The target was an EthD domain-containing protein from Alphaproteobacteria, with the sequence: MTITVTVMYPNTPGSNFDLDYYLTTHKELVGKTMGSSIINMKVIKGLGTPDPDAAAPFQIMAILEFESIETLHKAMSEHSEEVLGDIPNFTDIKPIVQFSENLN

The starting binder was an antibody Fv, with the sequence: VH: QVQLLQSGAELVRPGSSVKISCKASGYTFTNHDIHWVKQRPGQGLEWIGQIFTLYGFSHYNGNFRDKATLTADKSSSTAYMHLSSLTSEDSAVYFCAREGDKLRILEYWGQGTLVTVSA VL: DIQMTQSPASLSVSVGETVTITCRASENINKQLIWYQQKQGKSPQLLVYAASYLADGVPSRFSGSGSGTQYSLKINSLQSEDFGSYYCQHYKGKVMTFGAGTKLEIK

Backbone model:
Amino acid sequence: MTITVTVMYPNTPGSNFDLDYYLTTHKELVGKTMGSSIINMKVIKGLGTPDPDAAAPFQIMAILEFESIETLHKAMSEHSEEVLGDIPNFTDIKPIVQFSENLN
Amino acid sequence: QVQLLQSGAELVRPGSSVKISCKASGYTFTNHDIHWVKQRPGQGLEWIGQIFTLYGFSHYNGNFRDKATLTADKSSSTAYMHLSSLTSEDSAVYFCAREGDKLRILEYWGQGTLVTVSA
Amino acid sequence: DIQMTQSPASLSVSVGETVTITCRASENINKQLIWYQQKQGKSPQLLVYAASYLADGVPSRFSGSGSGTQYSLKINSLQSEDFGSYYCQHYKGKVMTFGAGTKLEIK
């Protein structure tokens, strides 16, 4: 079963997110460290909700696909310091991270 | 409620080392990182570094890279700072602090640990 | 590393006065600035984050402002419990640095 990792950055007042750094330097780092383990990677920007007066709950989400939970755990164990340690360089937001099994 | 309880005062000799503890309670230890801050008597604050409690790696202020080693024990919910090769310049109060809901914003502080380096 | 220049180093003021403390960063820190209060013999306490957001329980007589490299903490109508030391800190990037501090004393 393939595994989806969803990394969600809440849209909170007073938060900072350096999107240019994220899409260039951080994305390159993820590719160098975990790229051989990642089947697919997508970054999306929050636009809103069906309520036109409500802001999107998440300003940025990254959606990554891995071949298995074992592949994911190995990639995290080997590369977490580099990838997670880079977060202060682009944001003060604590991401919400969820591992999900693909049901299709 | 969040609490950080630090170990007691230390009186030590030059050239020795000391290990300070910071026991966390009132939350899941691995959900938040711990930072360490130095304050010499009558002086300001210096950031020493942070320990990423879930994964066990650390970032350091360059001034402390050869002085301090930060570790964490998940099973006891305790962060540690080891100070080596002590001199009188290391005499200070040392604080541990936990991030709040945002990264790098130090909302919860320990009571401080006085280290006195004396011949 | 980003250097923080905090001024003044000390102030001697009376209750009821208005006080302004400033911090200058050596480069743009994009409002990633914190103010702490430290009373003598106590741990620092969070006052302001993101340059202008008051932490929970902080009285409205405190306000933070600024952008780019220039930041200020203002205390309106100073109270007796406000005496102590104040520190700014940036949190841009991996390494954080504090300002040298401002000691606020009773005149």
């Amino acid at each position: 079963m393939t595994i989806t990792v969803t990394v969600m950055y809440p849209n909170t007042p007073g938060s900072n997110f350096d999107l240019d750094y994220y899409l260039t330097t951080h994305k390159e780092l993820v590719g160098k460290t975990m790229g051989s383990s990642i089947i697919n990677m997508k970054v999306i920007k929050g636009l809103g909700t069906p309520d036109p007066d409500a802001a999107a709950p998440f300003q940025i989400m990254a959606i990554l696909e891995f071949e298995s939970i074992e592949t994911l755990h190995k990639a995290m164990s080997e590369h977490s310091e580099e990838v997670l340690g880079d977060i202060p360089n682009f944001t003060d937001i604590k991401p919400i991270v969820q591992f999900s099994e693909n049901l299709n | 409620q969040v609490q950080l309880l630090q170990s007691g005062a230390e009186l030590v000799r030059p050239g020795s080392s000391v290990k300070i503890s910071c026991k966390a309670s009132g939350y899941t230890f691995t959900n938040h990182d711990i930072h360490w801050v130095k304050q010499r008597p009558g002086q300001g604050l210096e950031w020493i570094g942070q320990i990423f409690t879930l994964y066990g790696f650390s970032h350091y202020n360059g001034n402390f890279r050869d002085k301090a080693t930060l570790t964490a024990d998940k099973s006891s919910s305790t962060a540690y700072m080891h100070l080596s090769s002590l001199t009188s310049e290391d005499s200070a109060v040392y604080f541990c602090a936990r991030e709040g809901d945002k990264l790098r914003i130090l909302e919860y502080w320990g009571q401080g640990t006085l280290v006195t380096v004396s011949a | 590393d980003i250097q923080m220049t905090q001024s003044p180093a000390s102030l001697s003021v009376s209750v009821g006065e208005t006080v302004t403390i400033t911090c200058r960063a050596s480069e743009n820190i994009n409002k990633q600035l914190i103010w702490y209060q430290q009373k003598q013999g106590k741990s620092p306490q969070l006052l302001v984050y993101a340059a202008s957001y008051l932490a929970d329980g902080v009285p409205s007589r405190f306000s933070g402002s600024g952008s780019g490299t220039q930041y200020s903490l203002k205390i309106n109508s100073l109270q007796s419990e406000d005496f102590g030391s104040y520190y700014c800190q940036h949190y841009k990037g991996k390494v954080m640095t504090f300002g040298a501090g401002t000691k606020l004393e009773i005149k």

Numbering is sequential along each chain, not by an antibody scheme. Binder residues carry a VH or VL label, and unlabelled residues belong to the target. All structures and binding effects described here were computed, not measured.

The site combined a helical patch with two loops. VH Y55 and VH F57, in CDR-H2, covered the helical residues S80, E81, L84 and G85, while CDR-L3 met P88 and N89. VL Q32, VL A50 and VL Y53 lined the loop from P13 to N16. CDR-H3 reached both that loop and the one from D92 to K94.

## Mutant 1: VH 103, VL 50 and 93

The mutant with L to S at VH position 103, A to V at VL position 50 and G to D at VL position 93 looked, in prediction, like a far worse binder than the starting baseline. VH L103 had lain across D92, I93 and K94, VL A50 had rested on G14, and VL G93 had shared a backbone hydrogen bond with P88. The mutant could not be placed reliably on the target. Loss of leucine's nonpolar surface was one plausible cause, but no edit was tested alone.

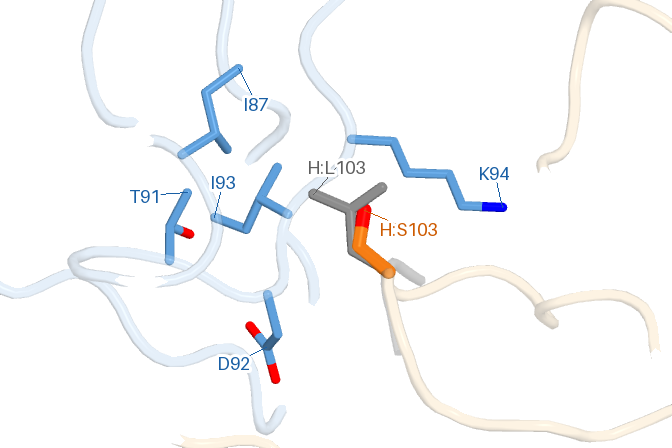
L to S at VH position 103 is shown near D92, I93 and K94, with the old side chain gray, the new one orange and target residues blue. Only one of the repeated predictions is pictured each time, with dashes for its possible hydrogen bonds; the text follows the consensus of the predictions, so the two can differ.

## Mutant 2: VH 55, 57 and 104

With Y to H at VH position 55, F to Y at VH position 57 and R to Y at VH position 104 installed, the binder was expected to be far inferior. The original CDR-H2 rings had both contacted L84, and VH R104 had leaned on P88. No dependable complex emerged, so a mismatch between the more polar rings and L84 remained conjecture.

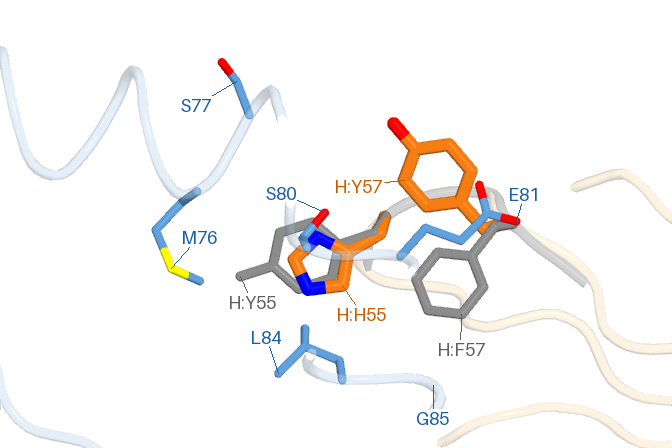
F to Y at VH position 57 and Y to H at VH position 55 are laid onto the earlier pose, beside S80, E81 and L84.

## Mutant 3: VH 32 and 102, VL 94

Against the baseline, H to Y at VH position 32, K to R at VH position 102 and K to L at VL position 94 were predicted to give a better binder. VH R102, in CDR-H3, kept the lysine's hydrogen bond to the P13 backbone and added contact with S15 and a salt bridge to D92. Arginine's broad guanidinium group can serve several partners at once, which may have helped. VL L94 touched P88 as well as N89, while VH position 32 still only grazed target K94. This mutant became the baseline.

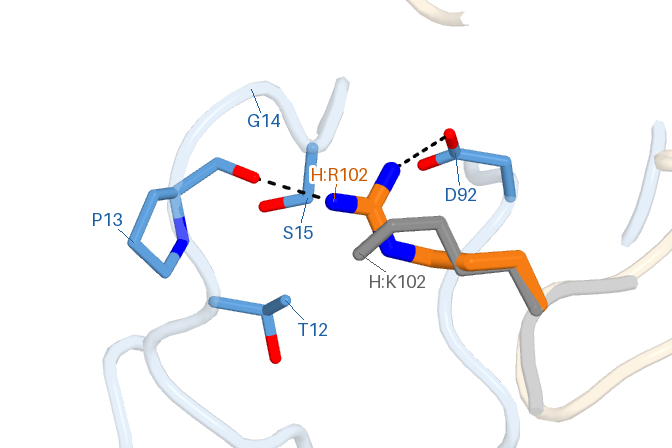
K to R at VH position 102 is shown with P13, S15 and D92.

## Mutant 4: VH 102, VL 30 and 91

The mutant carrying R to Q at VH position 102, N to D at VL position 30 and Y to V at VL position 91 was modelled as a far worse binder. The neutral VH Q102 touched T12 but gave up the arginine's links to P13, S15 and D92. VL D30 lost a hydrogen bond to N16, and the short VL V91 no longer reached D92. Withdrawing contacts from D92 on both chains probably contributed.

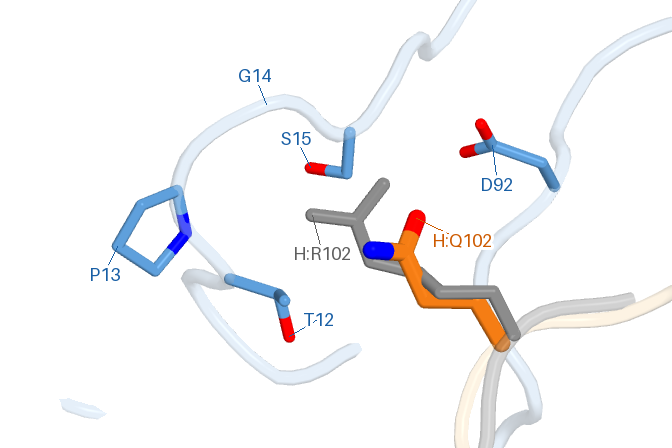
R to Q at VH position 102 is shown with T12, P13, S15 and D92.

## Mutant 5: VH 52, VL 94 and 96

With F to N at VH position 52, L to K at VL position 94 and M to F at VL position 96 in place, the binder was predicted to be superior. The restored VL K94 lay against G85 and N89, where leucine had met P88 and N89. VH position 52 remained marginal to the interface, VL position 96 had no stable contact before or after, and VH F57 and VH H59 let go of G85. These contacts did not explain the gain. All three edits were carried forward.

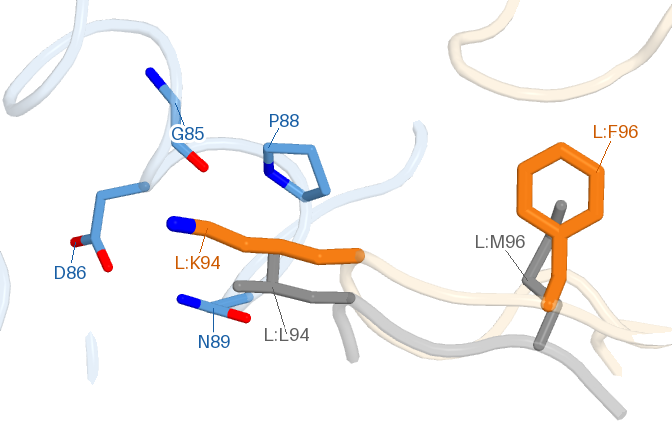
L to K at VL position 94 and M to F at VL position 96 are shown with G85, P88 and N89.

## Mutant 6: VH 101, VL 50 and 53

Relative to the new baseline, D to S at VH position 101, A to L at VL position 50 and Y to E at VL position 53 were predicted to leave a far poorer binder. In CDR-L2, VL L50 still met G14, but VL E53 abandoned the tyrosine's contacts with P13 and G14. Proline and glycine offer a surface that probably suited a flat ring better than a carboxylate. VH position 101 stayed peripheral, while VL Q32 parted from N16 and VL Y91 from D92.

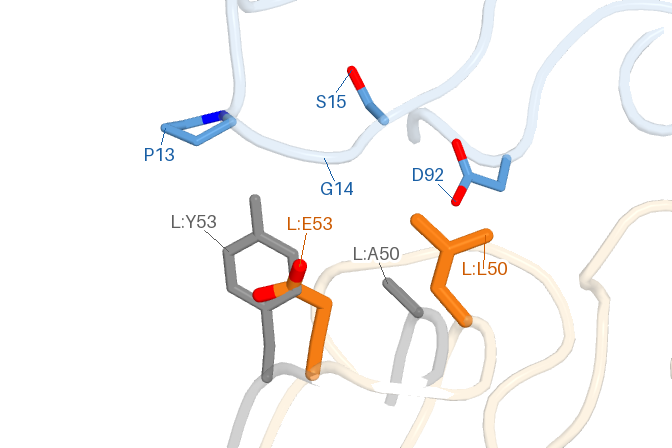
Y to E at VL position 53 and A to L at VL position 50 are shown with P13 and G14.

## Mutant 7: VH 55, VL 30 and 93

The mutant with Y to Q at VH position 55, N to S at VL position 30 and G to Q at VL position 93 looked like a far worse binder in the model. VH Y55 had spanned M76, S80 and L84, whereas both VL residues had only skimmed the target. Removal of the ring was a reasonable suspect, although the mutant's placement was too uncertain to confirm it.

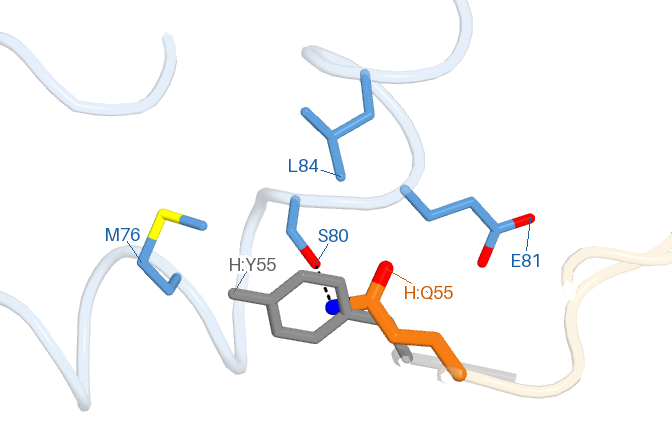
Y to Q at VH position 55 is shown with M76, S80 and L84.

## Mutant 8: VH 100, 101 and 102

With G to P at VH position 100, D to Y at VH position 101 and R to Q at VH position 102, the binder was expected to prove much inferior. VH R102 had bonded to the P13 and G14 backbones and paired with D92, while the other two residues had only brushed target K94. No trustworthy pose was found. Glutamine removed the positive charge, and proline may also have distorted CDR-H3.

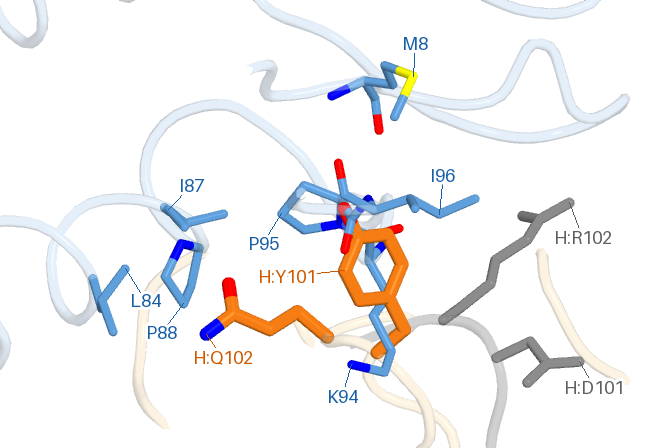
R to Q at VH position 102 and D to Y at VH position 101 are laid onto the earlier pose, with P88, K94 and P95 of the target.

## Mutant 9: VH 57, VL 30 and 53

Against the baseline, F to S at VH position 57, N to D at VL position 30 and Y to N at VL position 53 were predicted to weaken binding greatly. VH F57 had covered S80, E81 and L84, VL Y53 had covered P13 and G14, and VL N30 had scarcely reached N16. The new contacts could not be assigned, but trading rings for small polar groups probably cost packing in both regions.

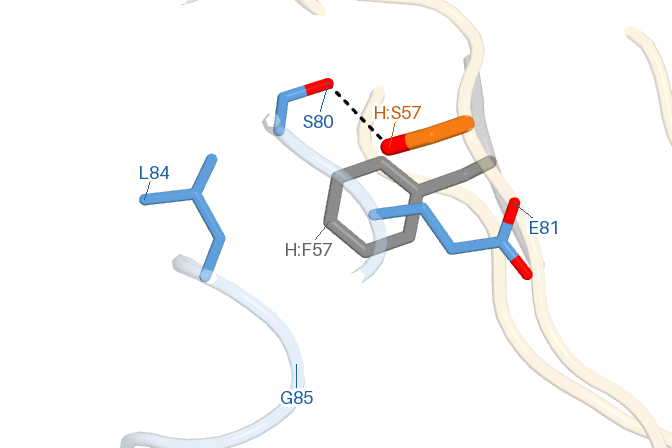
F to S at VH position 57 is shown with S80, E81 and L84.

## Mutant 10: VH 55, 57 and 100

The mutant combining Y to E at VH position 55, F to Y at VH position 57 and G to R at VH position 100 looked, by computation, like a worse binder. VH E55 only grazed S80 and VH Y57 kept only E81, so neither covered the nonpolar L84. VH R100 found no lasting partner. Target K94 gained salt bridges to VH D33 and VH E99 but lost VH N31 and VH Y32, and VH R102 exchanged its P13 bond for contact with P10. The new ion pairs apparently did not repay the losses.

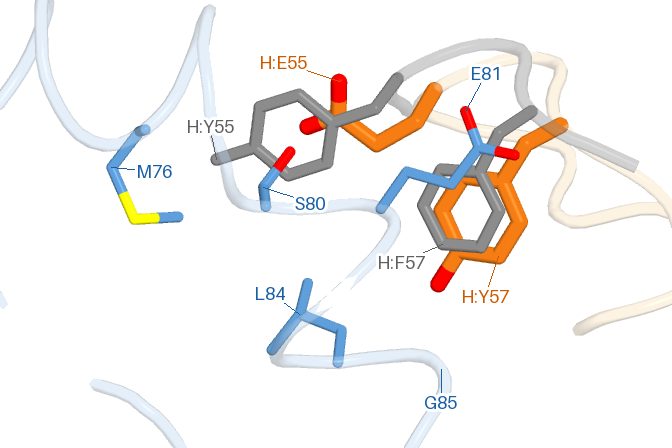
F to Y at VH position 57 and Y to E at VH position 55 are shown with M76, S80, E81 and L84.

## Mutant 11: VH 101 and 104, VL 93

With D to N at VH position 101, R to E at VH position 104 and G to Y at VL position 93 installed, the binder was predicted to be far inferior. VH E104 still rested on P88, and VH N101 remained peripheral. VL Y93 lost glycine's faint contacts and VL Q32 left N16, although VH E99 paired with target K94. These modest shifts did not account for so large a drop. A negative charge near D92 may have been unfavorable.

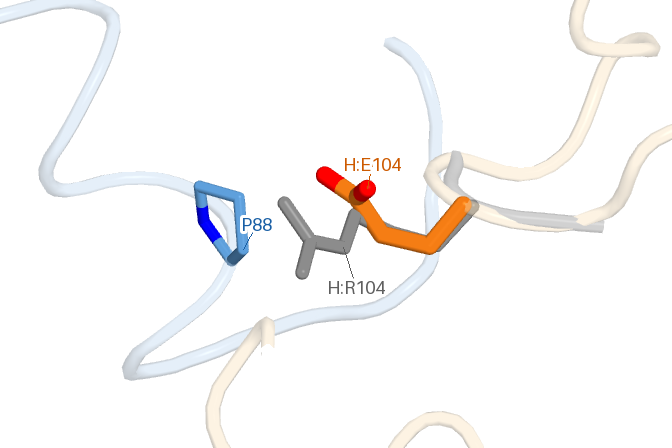
R to E at VH position 104 is shown with P88.

## Mutant 12: VH 31, 32 and 102

Compared with the baseline, N to S at VH position 31, Y to N at VH position 32 and R to K at VH position 102 were predicted to leave a poorer binder. In CDR-H1, VH S31 preserved the backbone hydrogen bond to target K94, but VH N32 lost the tyrosine's packing there. VH K102 bonded to T12 in place of P13, G14 and D92, and VL Q32 lost N16. Positive charge alone seemed not to reproduce arginine's contacts.

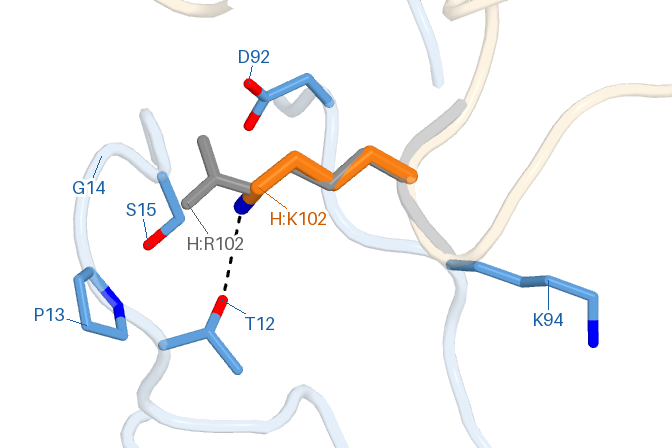
R to K at VH position 102 is shown with T12, P13, G14 and D92.

## Mutant 13: VH 57 and 104, VL 53

The mutant with F to Y at VH position 57, R to V at VH position 104 and Y to I at VL position 53 was modelled as a much worse binder. VH Y57 lost L84, VH V104 lost P88, and VL I53 kept G14 but not P13. VL Q32 also left N16, while VH R102 and VL Y91 gained interactions with D92. The branched side chains may have been too short to reach the prolines.

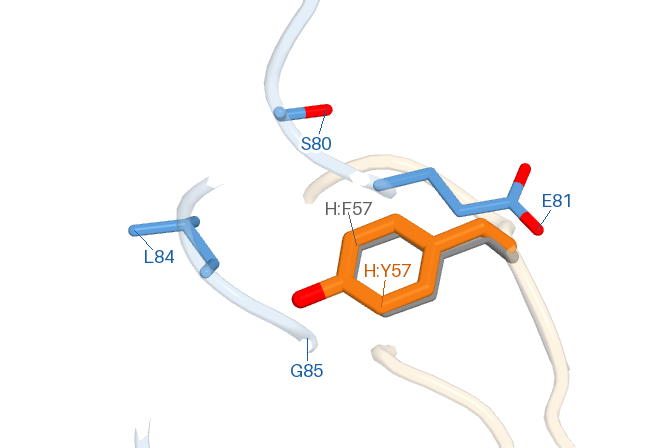
F to Y at VH position 57 is shown with S80, E81 and L84.

## Mutant 14: VH 32 and 99, VL 32

With Y to H at VH position 32, E to D at VH position 99 and Q to M at VL position 32 in place, the binder was expected to be superior. VH D99 formed a salt bridge to target K94, where the longer glutamate had made no steady contact. VH H32 replaced packing with a hydrogen bond to the same lysine, and the backbones of VH G100 and VH R102 bonded to it too. The flexible VL M32 kept N16 and added D92, and VH L103 gained T12.

VH R102 gave up its P13 bond, S15 contact and D92 salt bridge, so the polar network around target K94 may have compensated. This mutant became the baseline.

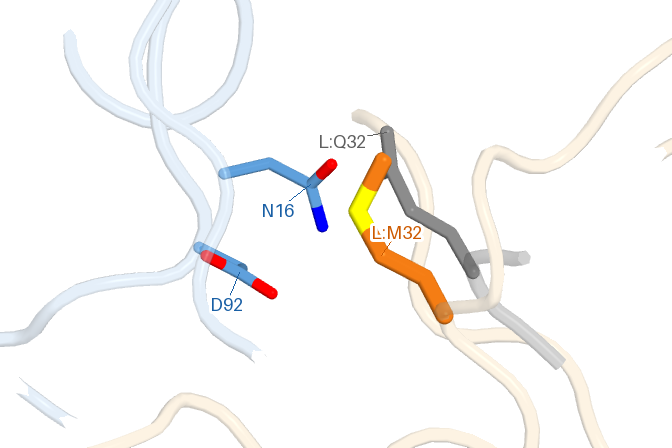
Q to M at VL position 32 is shown with N16 and D92.

## Mutant 15: VH 55 and 100, VL 93

Against that baseline, Y to R at VH position 55, G to S at VH position 100 and G to R at VL position 93 were predicted to give a far poorer binder. VH R55 kept M76 and hydrogen-bonded to S80 but left L84. VH S100 and VL R93 made much the same contacts as the glycines, while VH F57 lost S80, VH R104 lost D92 and VL K94 gained packing on G85. A hydrogen bond may have been a poor exchange for the ring, though the lost glycines could also have mattered.

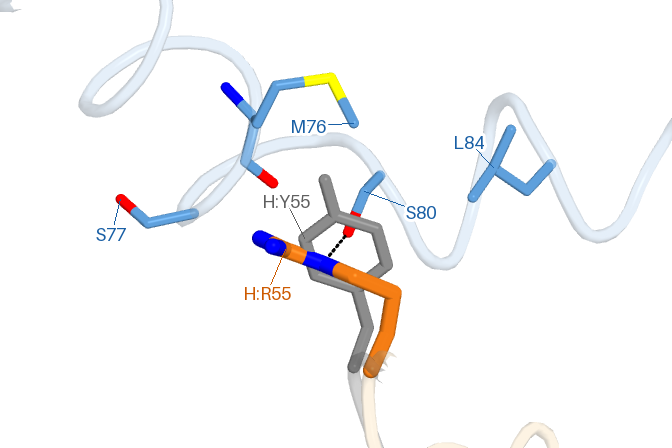
Y to R at VH position 55 is shown with M76, S80 and L84.

Mutant 14 was the best design overall, predicted to bind far better than the start through a confidently modelled interface. It differed from the start by VH N52, VH D99, VH R102, VL M32 and VL F96.

Its sequence was: VH: QVQLLQSGAELVRPGSSVKISCKASGYTFTNHDIHWVKQRPGQGLEWIGQINTLYGFSHYNGNFRDKATLTADKSSSTAYMHLSSLTSEDSAVYFCARDGDRLRILEYWGQGTLVTVSA VL: DIQMTQSPASLSVSVGETVTITCRASENINKMLIWYQQKQGKSPQLLVYAASYLADGVPSRFSGSGSGTQYSLKINSLQSEDFGSYYCQHYKGKVFTFGAGTKLEIK

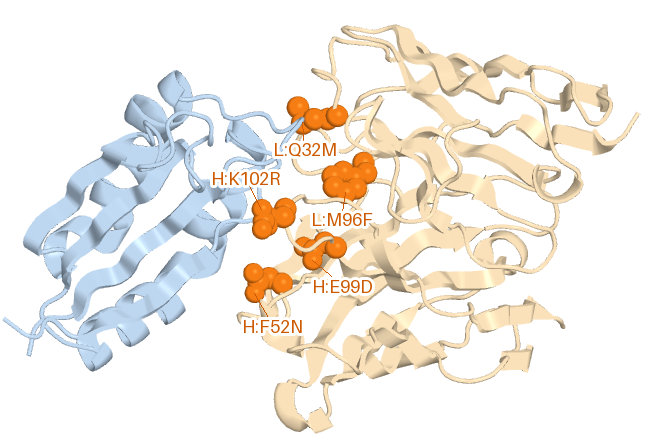
The whole final complex is shown with the target pale blue, the binder pale orange and the side chains that differ from the start as orange spheres.

The predictions favored polar partners around target K94: aspartate at VH 99, histidine at VH 32 and nearby backbone groups. They favored tyrosine at VH 55 and phenylalanine at VH 57 over L84, and tyrosine at VL 53 over P13 and G14. Around D92, they favored large side chains able to pack, namely VH L103, VH R104, VL M32 and VL Y91. Designs with arginine at VH 102 fared better than their lysine or glutamine counterparts, although its partners shifted.

The predictions disfavored mutants that removed those rings or made them more polar, shortened VH 102 to 104, reversed the charge at VH 104, or replaced the glycines at VH 100 and VL 93. Because edits always came in groups, each of these preferences remained an inference.